Client: The target is a DUF2321 domain-containing protein from a Planctomycetota bacterium: MSGNYDVQQVCENGHQINDSCKQYPEHCQKFCDKCGAQTITTCLHCNTEIRGYFIVPGVYGGGADVPSHCHNCGKPYPWTKNKIMTAIQIFAEFGNLDDEEKKNIEKDINNIAKDIPQSELSAMRIKRIWEKYGRIAYNVIMEFTSKTASEILKNP

The starting binder is this minibinder: DDREYLEKMLFHARHSQSKGPLRYGVPEEQASSGSPSMRALVEFVAEPRTRDEVIALLERLLAQ

Consultant: All structures and binding effects discussed here are computed predictions, not measurements.

Client: What happens in the first trial, with Leu22→Trp and Gly25→Arg in the binder's loop?

Consultant: The pair is predicted to boost binding and becomes the baseline. Trp22 lies against the target's Gly62 and Gly63, as leucine did. Position 25, hardly in contact before, now rests on the target's Tyr60 and makes a backbone-to-backbone hydrogen bond with it. Either change could be responsible.

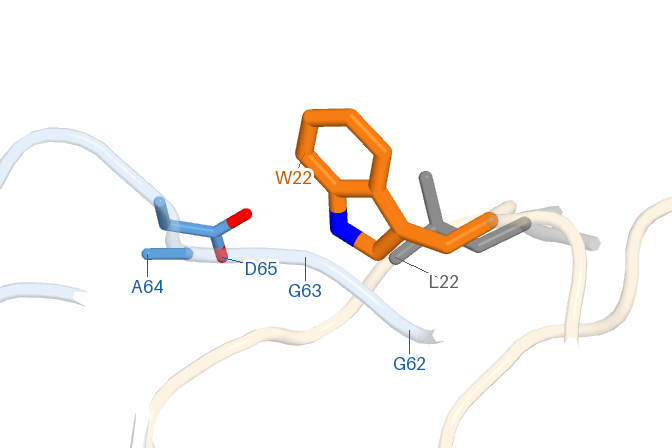
Leu22→Trp beside target Gly62 to Asp65, with the old side chain gray, the new one orange and target residues blue. In every panel, a dashed line is a polar contact in that particular model; the discussion ignores those that don't recur across predictions.

Client: And Lys8→Ile, in the first helix, with Trp22→Thr?

Consultant: They are predicted to diminish binding. Ile8 keeps lysine's contact with the target's Met1, but Thr22 reaches Gly62 without Gly63. Covering less of that target loop may be the cost, though the changes are not separated.

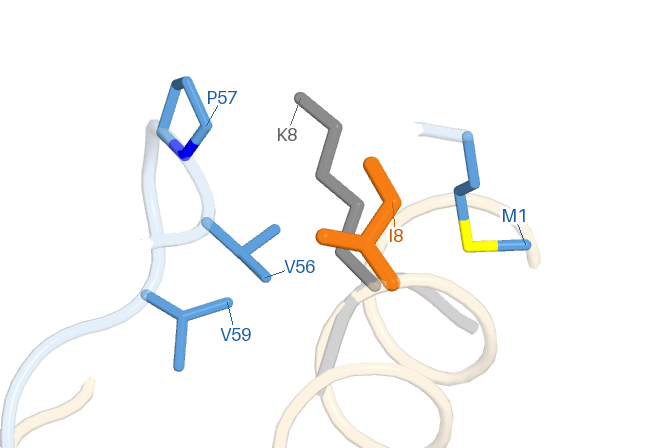
Lys8→Ile near target Met1, Val56, Pro57 and Val59.

Client: What about Phe11→Trp, in the same helix?

Consultant: Predicted binding diminishes. Both rings touch the target's Met1, Ser2, Phe54 and Val56, so the contacts offer no explanation.

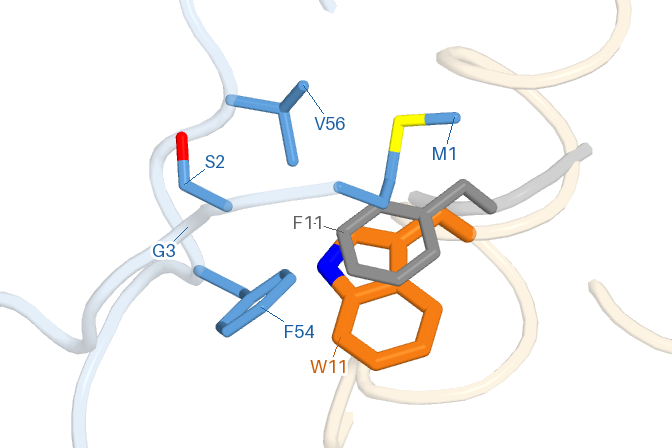
Phe11→Trp among target Met1, Ser2, Phe54 and Val56.

Client: How do Lys8→Arg and His15→Tyr fare, both in that helix?

Consultant: Predicted binding holds level, so neither is kept. Arg8 adds contact with the target's Val56 and a hydrogen bond to its Pro57 backbone. Tyr15, like histidine, lies on the target's Phe54 and bonds through its backbone to Tyr5. Extra contacts need not bring a net gain.

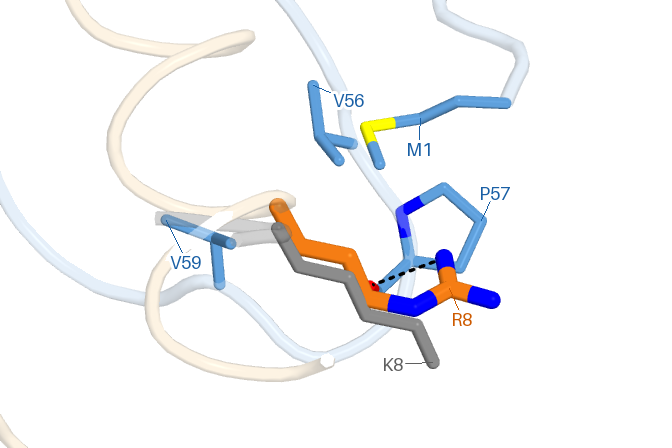
Lys8→Arg near target Met1, Val56 and Pro57.

Client: Back in the loop, what does Gln17→Leu do?

Consultant: It is predicted to boost binding and joins the baseline. Glutamine only grazed the target's Tyr5, Arg51 and Asp65. Leucine settles against Tyr5, Arg51 and Ala64, with a backbone-to-backbone hydrogen bond to Asp65. An aromatic ring and arginine's hydrocarbon stem plausibly suit a nonpolar partner, enough to offset the binder's Arg23 and Tyr24 losing contact with target Gly62.

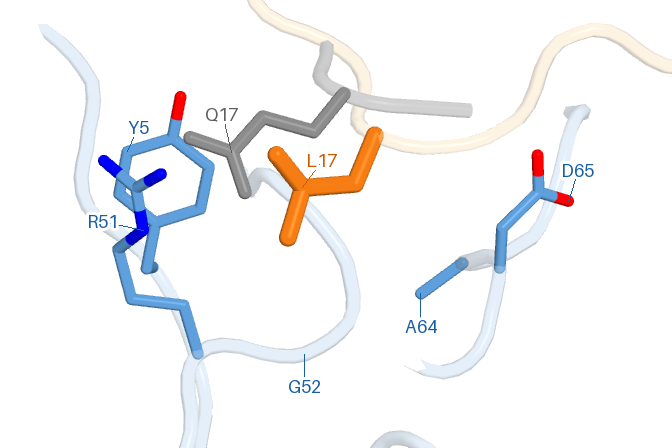
Gln17→Leu beside target Tyr5, Arg51, Ala64 and Asp65.

Client: Suppose Phe11→Leu comes with Lys19→Pro in the loop?

Consultant: Together they are predicted to diminish binding. Leu11 no longer reaches the target's Phe54, and Pro19 loses lysine's backbone hydrogen bond to the target's Asp65. This trial cannot say which loss matters.

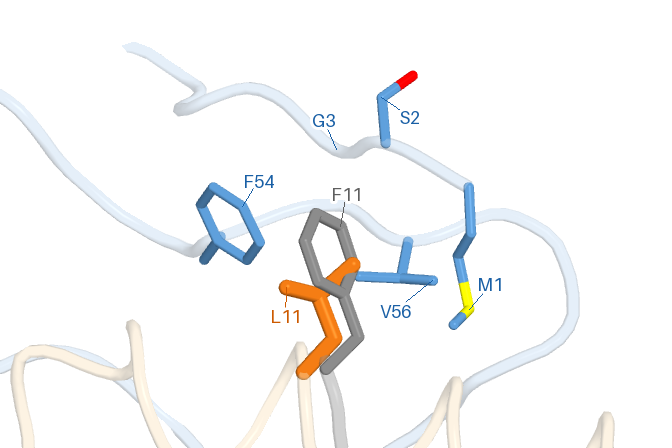
Phe11→Leu among target Met1, Ser2, Phe54 and Val56.

Client: And Lys19→Pro alone?

Consultant: That too is predicted to diminish binding. Proline has no backbone NH to donate to the target's Asp65, and it also constrains the loop. The missing bond is a likely cause, and new hydrogen bonds from the binder's Ser16 and Arg23 do not make up the loss.

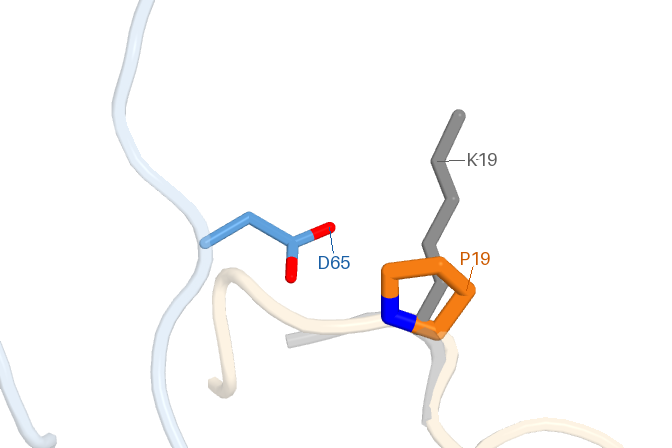
Lys19→Pro next to target Asp65.

Client: What comes of Arg39→Glu, in the third helix?

Consultant: Predicted binding is essentially unchanged, and Arg39 stays. Neither side chain touches the target consistently, which probably explains why reversing the charge matters so little.

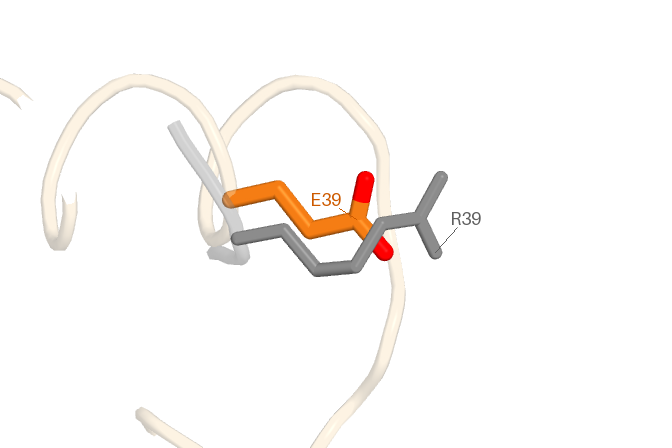
Arg39→Glu, with no target residue near enough to draw.

Client: How about Arg25→Phe?

Consultant: It leaves predicted binding about the same, so arginine remains. Phenylalanine keeps the contact and backbone hydrogen bond with the target's Tyr60, and adds contact with Gly61. The positive charge therefore seems dispensable.

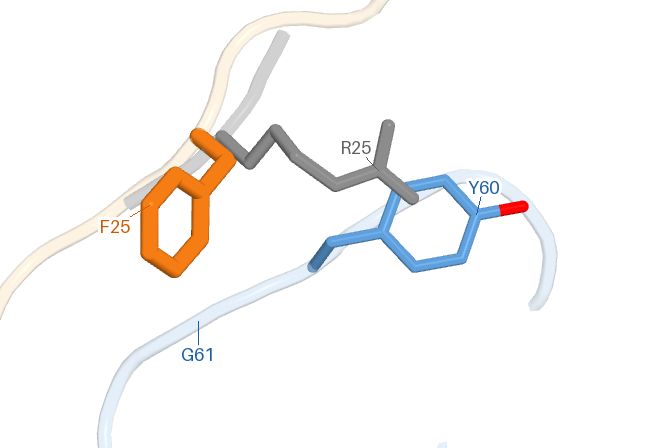
Arg25→Phe beside target Tyr60 and Gly61.

Client: What of Tyr5→Ser in the binder's first helix, with Ser18→Thr in its loop?

Consultant: The prediction is diminished binding. Ser5 gives up tyrosine's faint contact with the target's Gly58 and Val59. Thr18 retains serine's contacts with target Gly63 and Ala64, adding Gly62 and a hydrogen bond to Asp65, while the binder's Arg25 stops resting on target Tyr60. With gains and losses mixed, the cause is unclear.

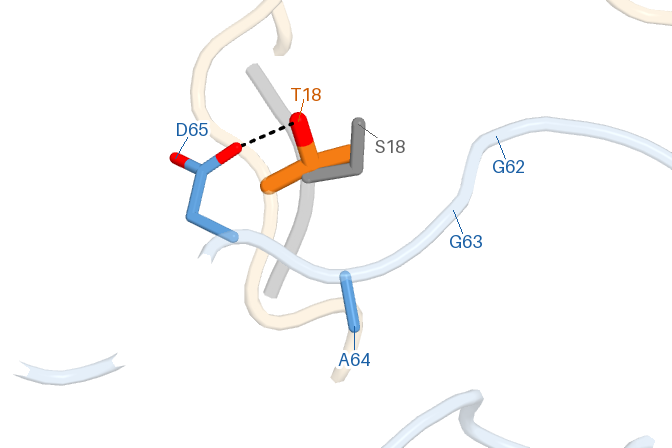
Ser18→Thr beside target Gly62 to Asp65.

Client: What does Phe11→Trp do now that Leu17 is in place?

Consultant: Again it is predicted to diminish binding. This time tryptophan keeps the target's Met1 and Phe54 but loses Ser2 and Val56. Both results suggest that the larger ring fits this patch less well.

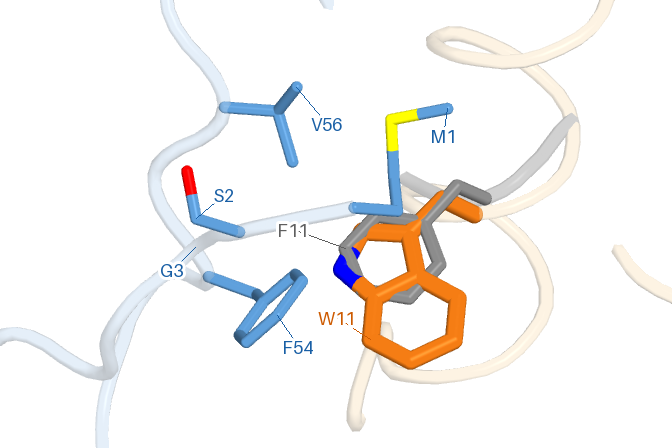
Phe11→Trp near target Met1, Ser2, Phe54 and Val56.

Client: And the loop changes Ser18→Gly and Tyr24→Phe?

Consultant: These are predicted to boost binding, and both enter the baseline. Gly18 gives up serine's contacts with the target's Gly63 and Ala64, and position 24 shifts from target Gly61 to Gly62. The binder's Trp22 now also reaches Ala64 and hydrogen-bonds to Asp65. Removing the serine side chain may make room for it, but neither change is tested alone.

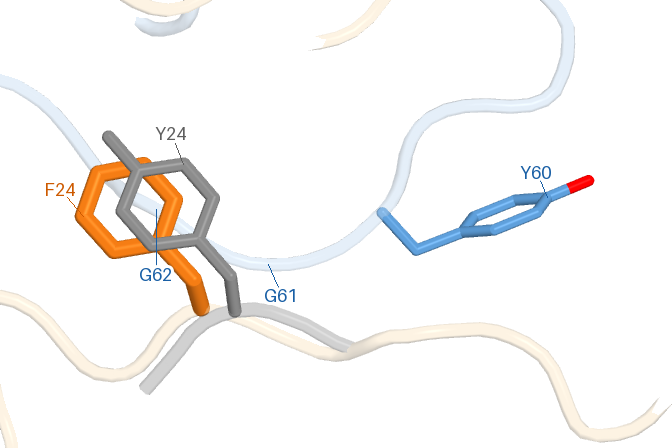
Tyr24→Phe beside target Tyr60, Gly61 and Gly62.

Client: Staying in the loop, what about Ser16→Asn with Trp22→Tyr?

Consultant: Binding is predicted to diminish. Asn16, like serine, only brushes the target. Tyr22 retains target Gly62 but loses Gly63, Ala64 and the bond to Asp65, and the binder's Leu17 loses its backbone bond to Asp65 too. The smaller ring is the likelier cause, though not isolated.

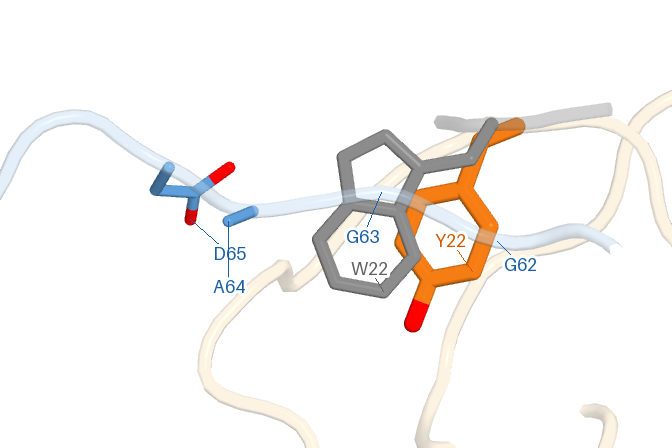
Trp22→Tyr beside target Gly62 to Asp65.

Client: How does Leu17→Met with Lys19→Arg turn out?

Consultant: It is predicted to diminish binding sharply. Met17 still touches the target's Tyr5 and Arg51 and adds Pro67, but both it and the binder's Trp22 lose their hydrogen bonds to Asp65. Arg19 keeps its backbone bond and meets the target's Lys147, bringing like charges together. Either effect could contribute.

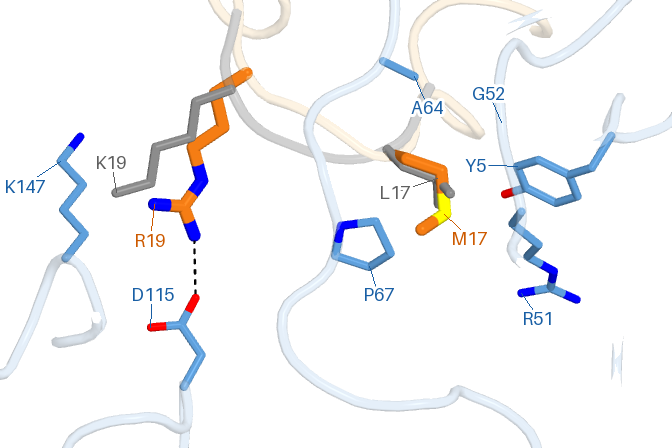
Leu17→Met and Lys19→Arg with target Tyr5, Arg51, Pro67 and Lys147.

Client: What about Trp22→Thr by itself?

Consultant: This single change is predicted to diminish binding. Threonine touches the target's Gly62 and bonds to its backbone, but loses Gly63, Ala64 and Asp65. Glycines leave the backbone exposed, so tryptophan's advantage is probably a broad, flat ring that covers it while offering an NH to Asp65.

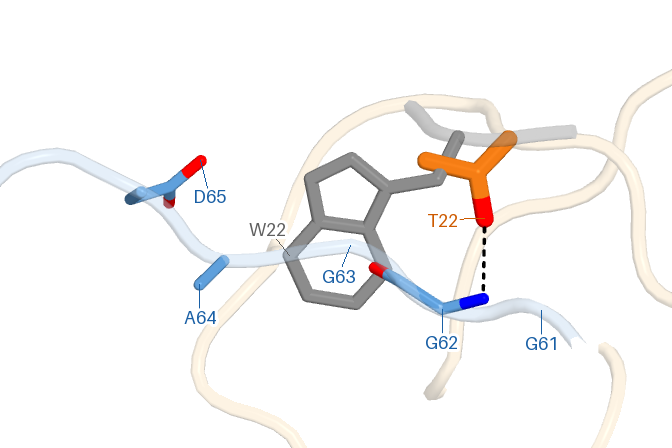
Trp22→Thr beside target Gly61 to Asp65.

Client: And Phe11→Leu paired with Arg25→His?

Consultant: Predicted binding hardly moves, and the baseline stands. Leu11 again misses the target's Phe54, while His25 preserves arginine's contact and backbone bond with Tyr60. Leucine thus looks tolerable, suggesting that proline caused the earlier drop when paired with it.

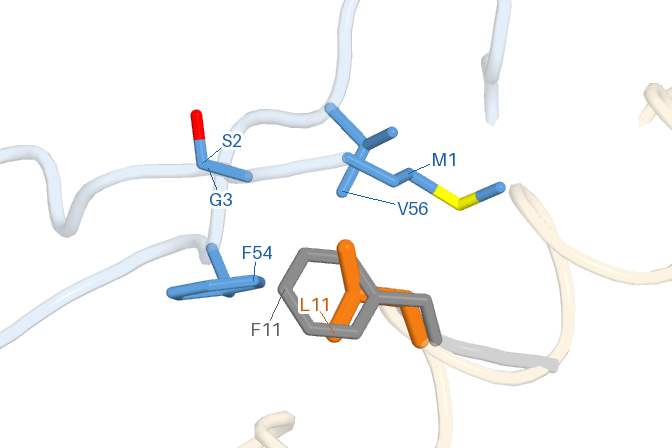
Phe11→Leu near target Met1, Ser2, Phe54 and Val56.

Client: What happens with Leu17→Trp and Phe24→Asp?

Consultant: A large drop in binding is predicted. The variant has no reliable bound arrangement, so its contacts cannot be read. Tryptophan might crowd leucine's site by the target's Tyr5 and Arg51, or aspartate might be a poor substitute for the ring against Gly62, but both ideas are speculative.

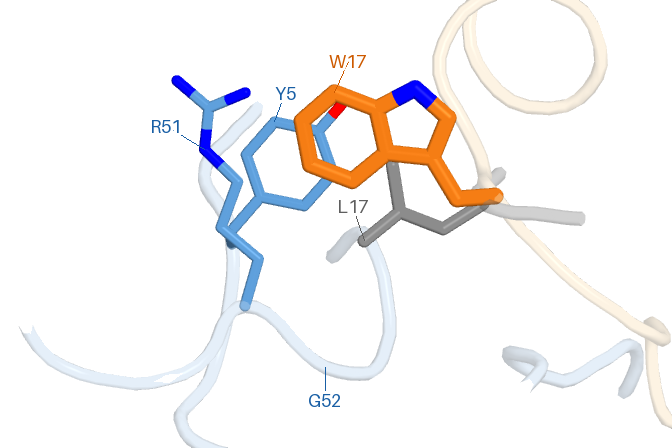
Leu17→Trp laid onto the earlier design's pose, near target Tyr5, Arg51 and Gly52.

Client: And Trp22→Leu with Arg25→Met?

Consultant: This pair is predicted to diminish binding greatly. Leu22 keeps the target's Gly62 and Gly63 but loses Ala64 and the bond to Asp65. Met25 preserves both interactions with target Tyr60 and adds Gly61. Since position 25 has tolerated other residues, losing tryptophan is the more plausible cause.

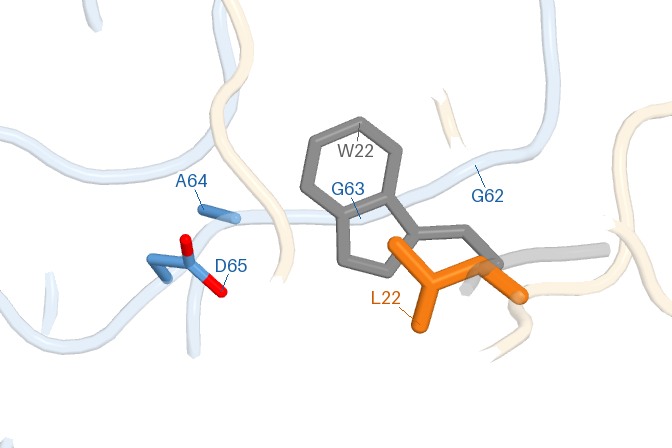
Trp22→Leu beside target Gly62 to Asp65.

Client: What does Lys19→Gln do?

Consultant: It makes no real difference to predicted binding, and lysine stays. The hydrogen bond to the target's Asp65 survives, as expected for one made by the backbone.

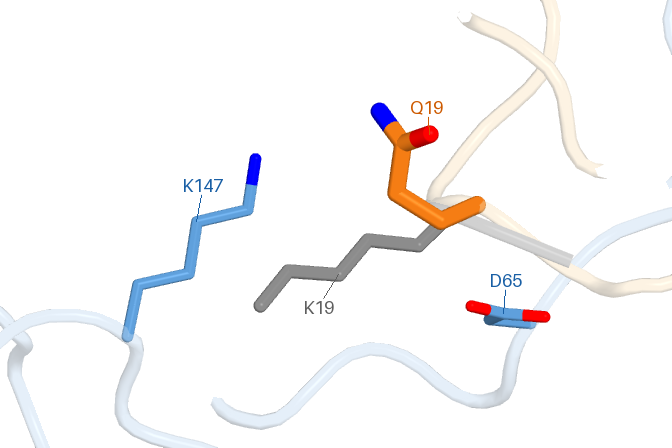
Lys19→Gln near target Asp65 and Lys147.

Client: Which design is best overall?

Consultant: The baseline carrying Gln17→Leu, Ser18→Gly, Leu22→Trp, Tyr24→Phe and Gly25→Arg. It is predicted to bind far better than the start, with a confidently modelled interface. Its sequence is: DDREYLEKMLFHARHSLGKGPWRFRVPEEQASSGSPSMRALVEFVAEPRTRDEVIALLERLLAQ

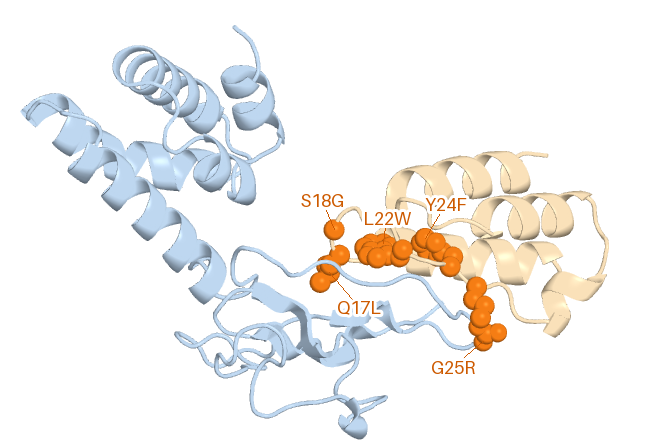
The whole final complex, with the target pale blue, the binder pale orange and side chains that differ from the start as orange spheres.

Client: So what does this target want from a binder?

Consultant: The predictions favor a loop that follows the target's glycine-rich stretch from Tyr60 to Asp65, with backbone hydrogen bonds from binder positions 17, 19, 23 and 25. They favor leucine at 17 against the target's Tyr5 and Arg51, and tryptophan at 22 across Gly62 to Asp65. Gly18 and Phe24 are supported only as a pair. Position 19 accepts lysine or glutamine, and 25 accepts arginine, phenylalanine or apparently histidine against target Tyr60.

On the first helix, binder Lys8, Phe11, His12 and His15 cover the target's N-terminus and the region from Tyr53 to Val59. Position 11 suits a medium-sized hydrophobic side chain, while His12 was never varied.

The predictions argue against tryptophan at 11, proline at 19 and smaller residues at 22, and strongly against pairing Met17 with Arg19 or Trp17 with Asp24.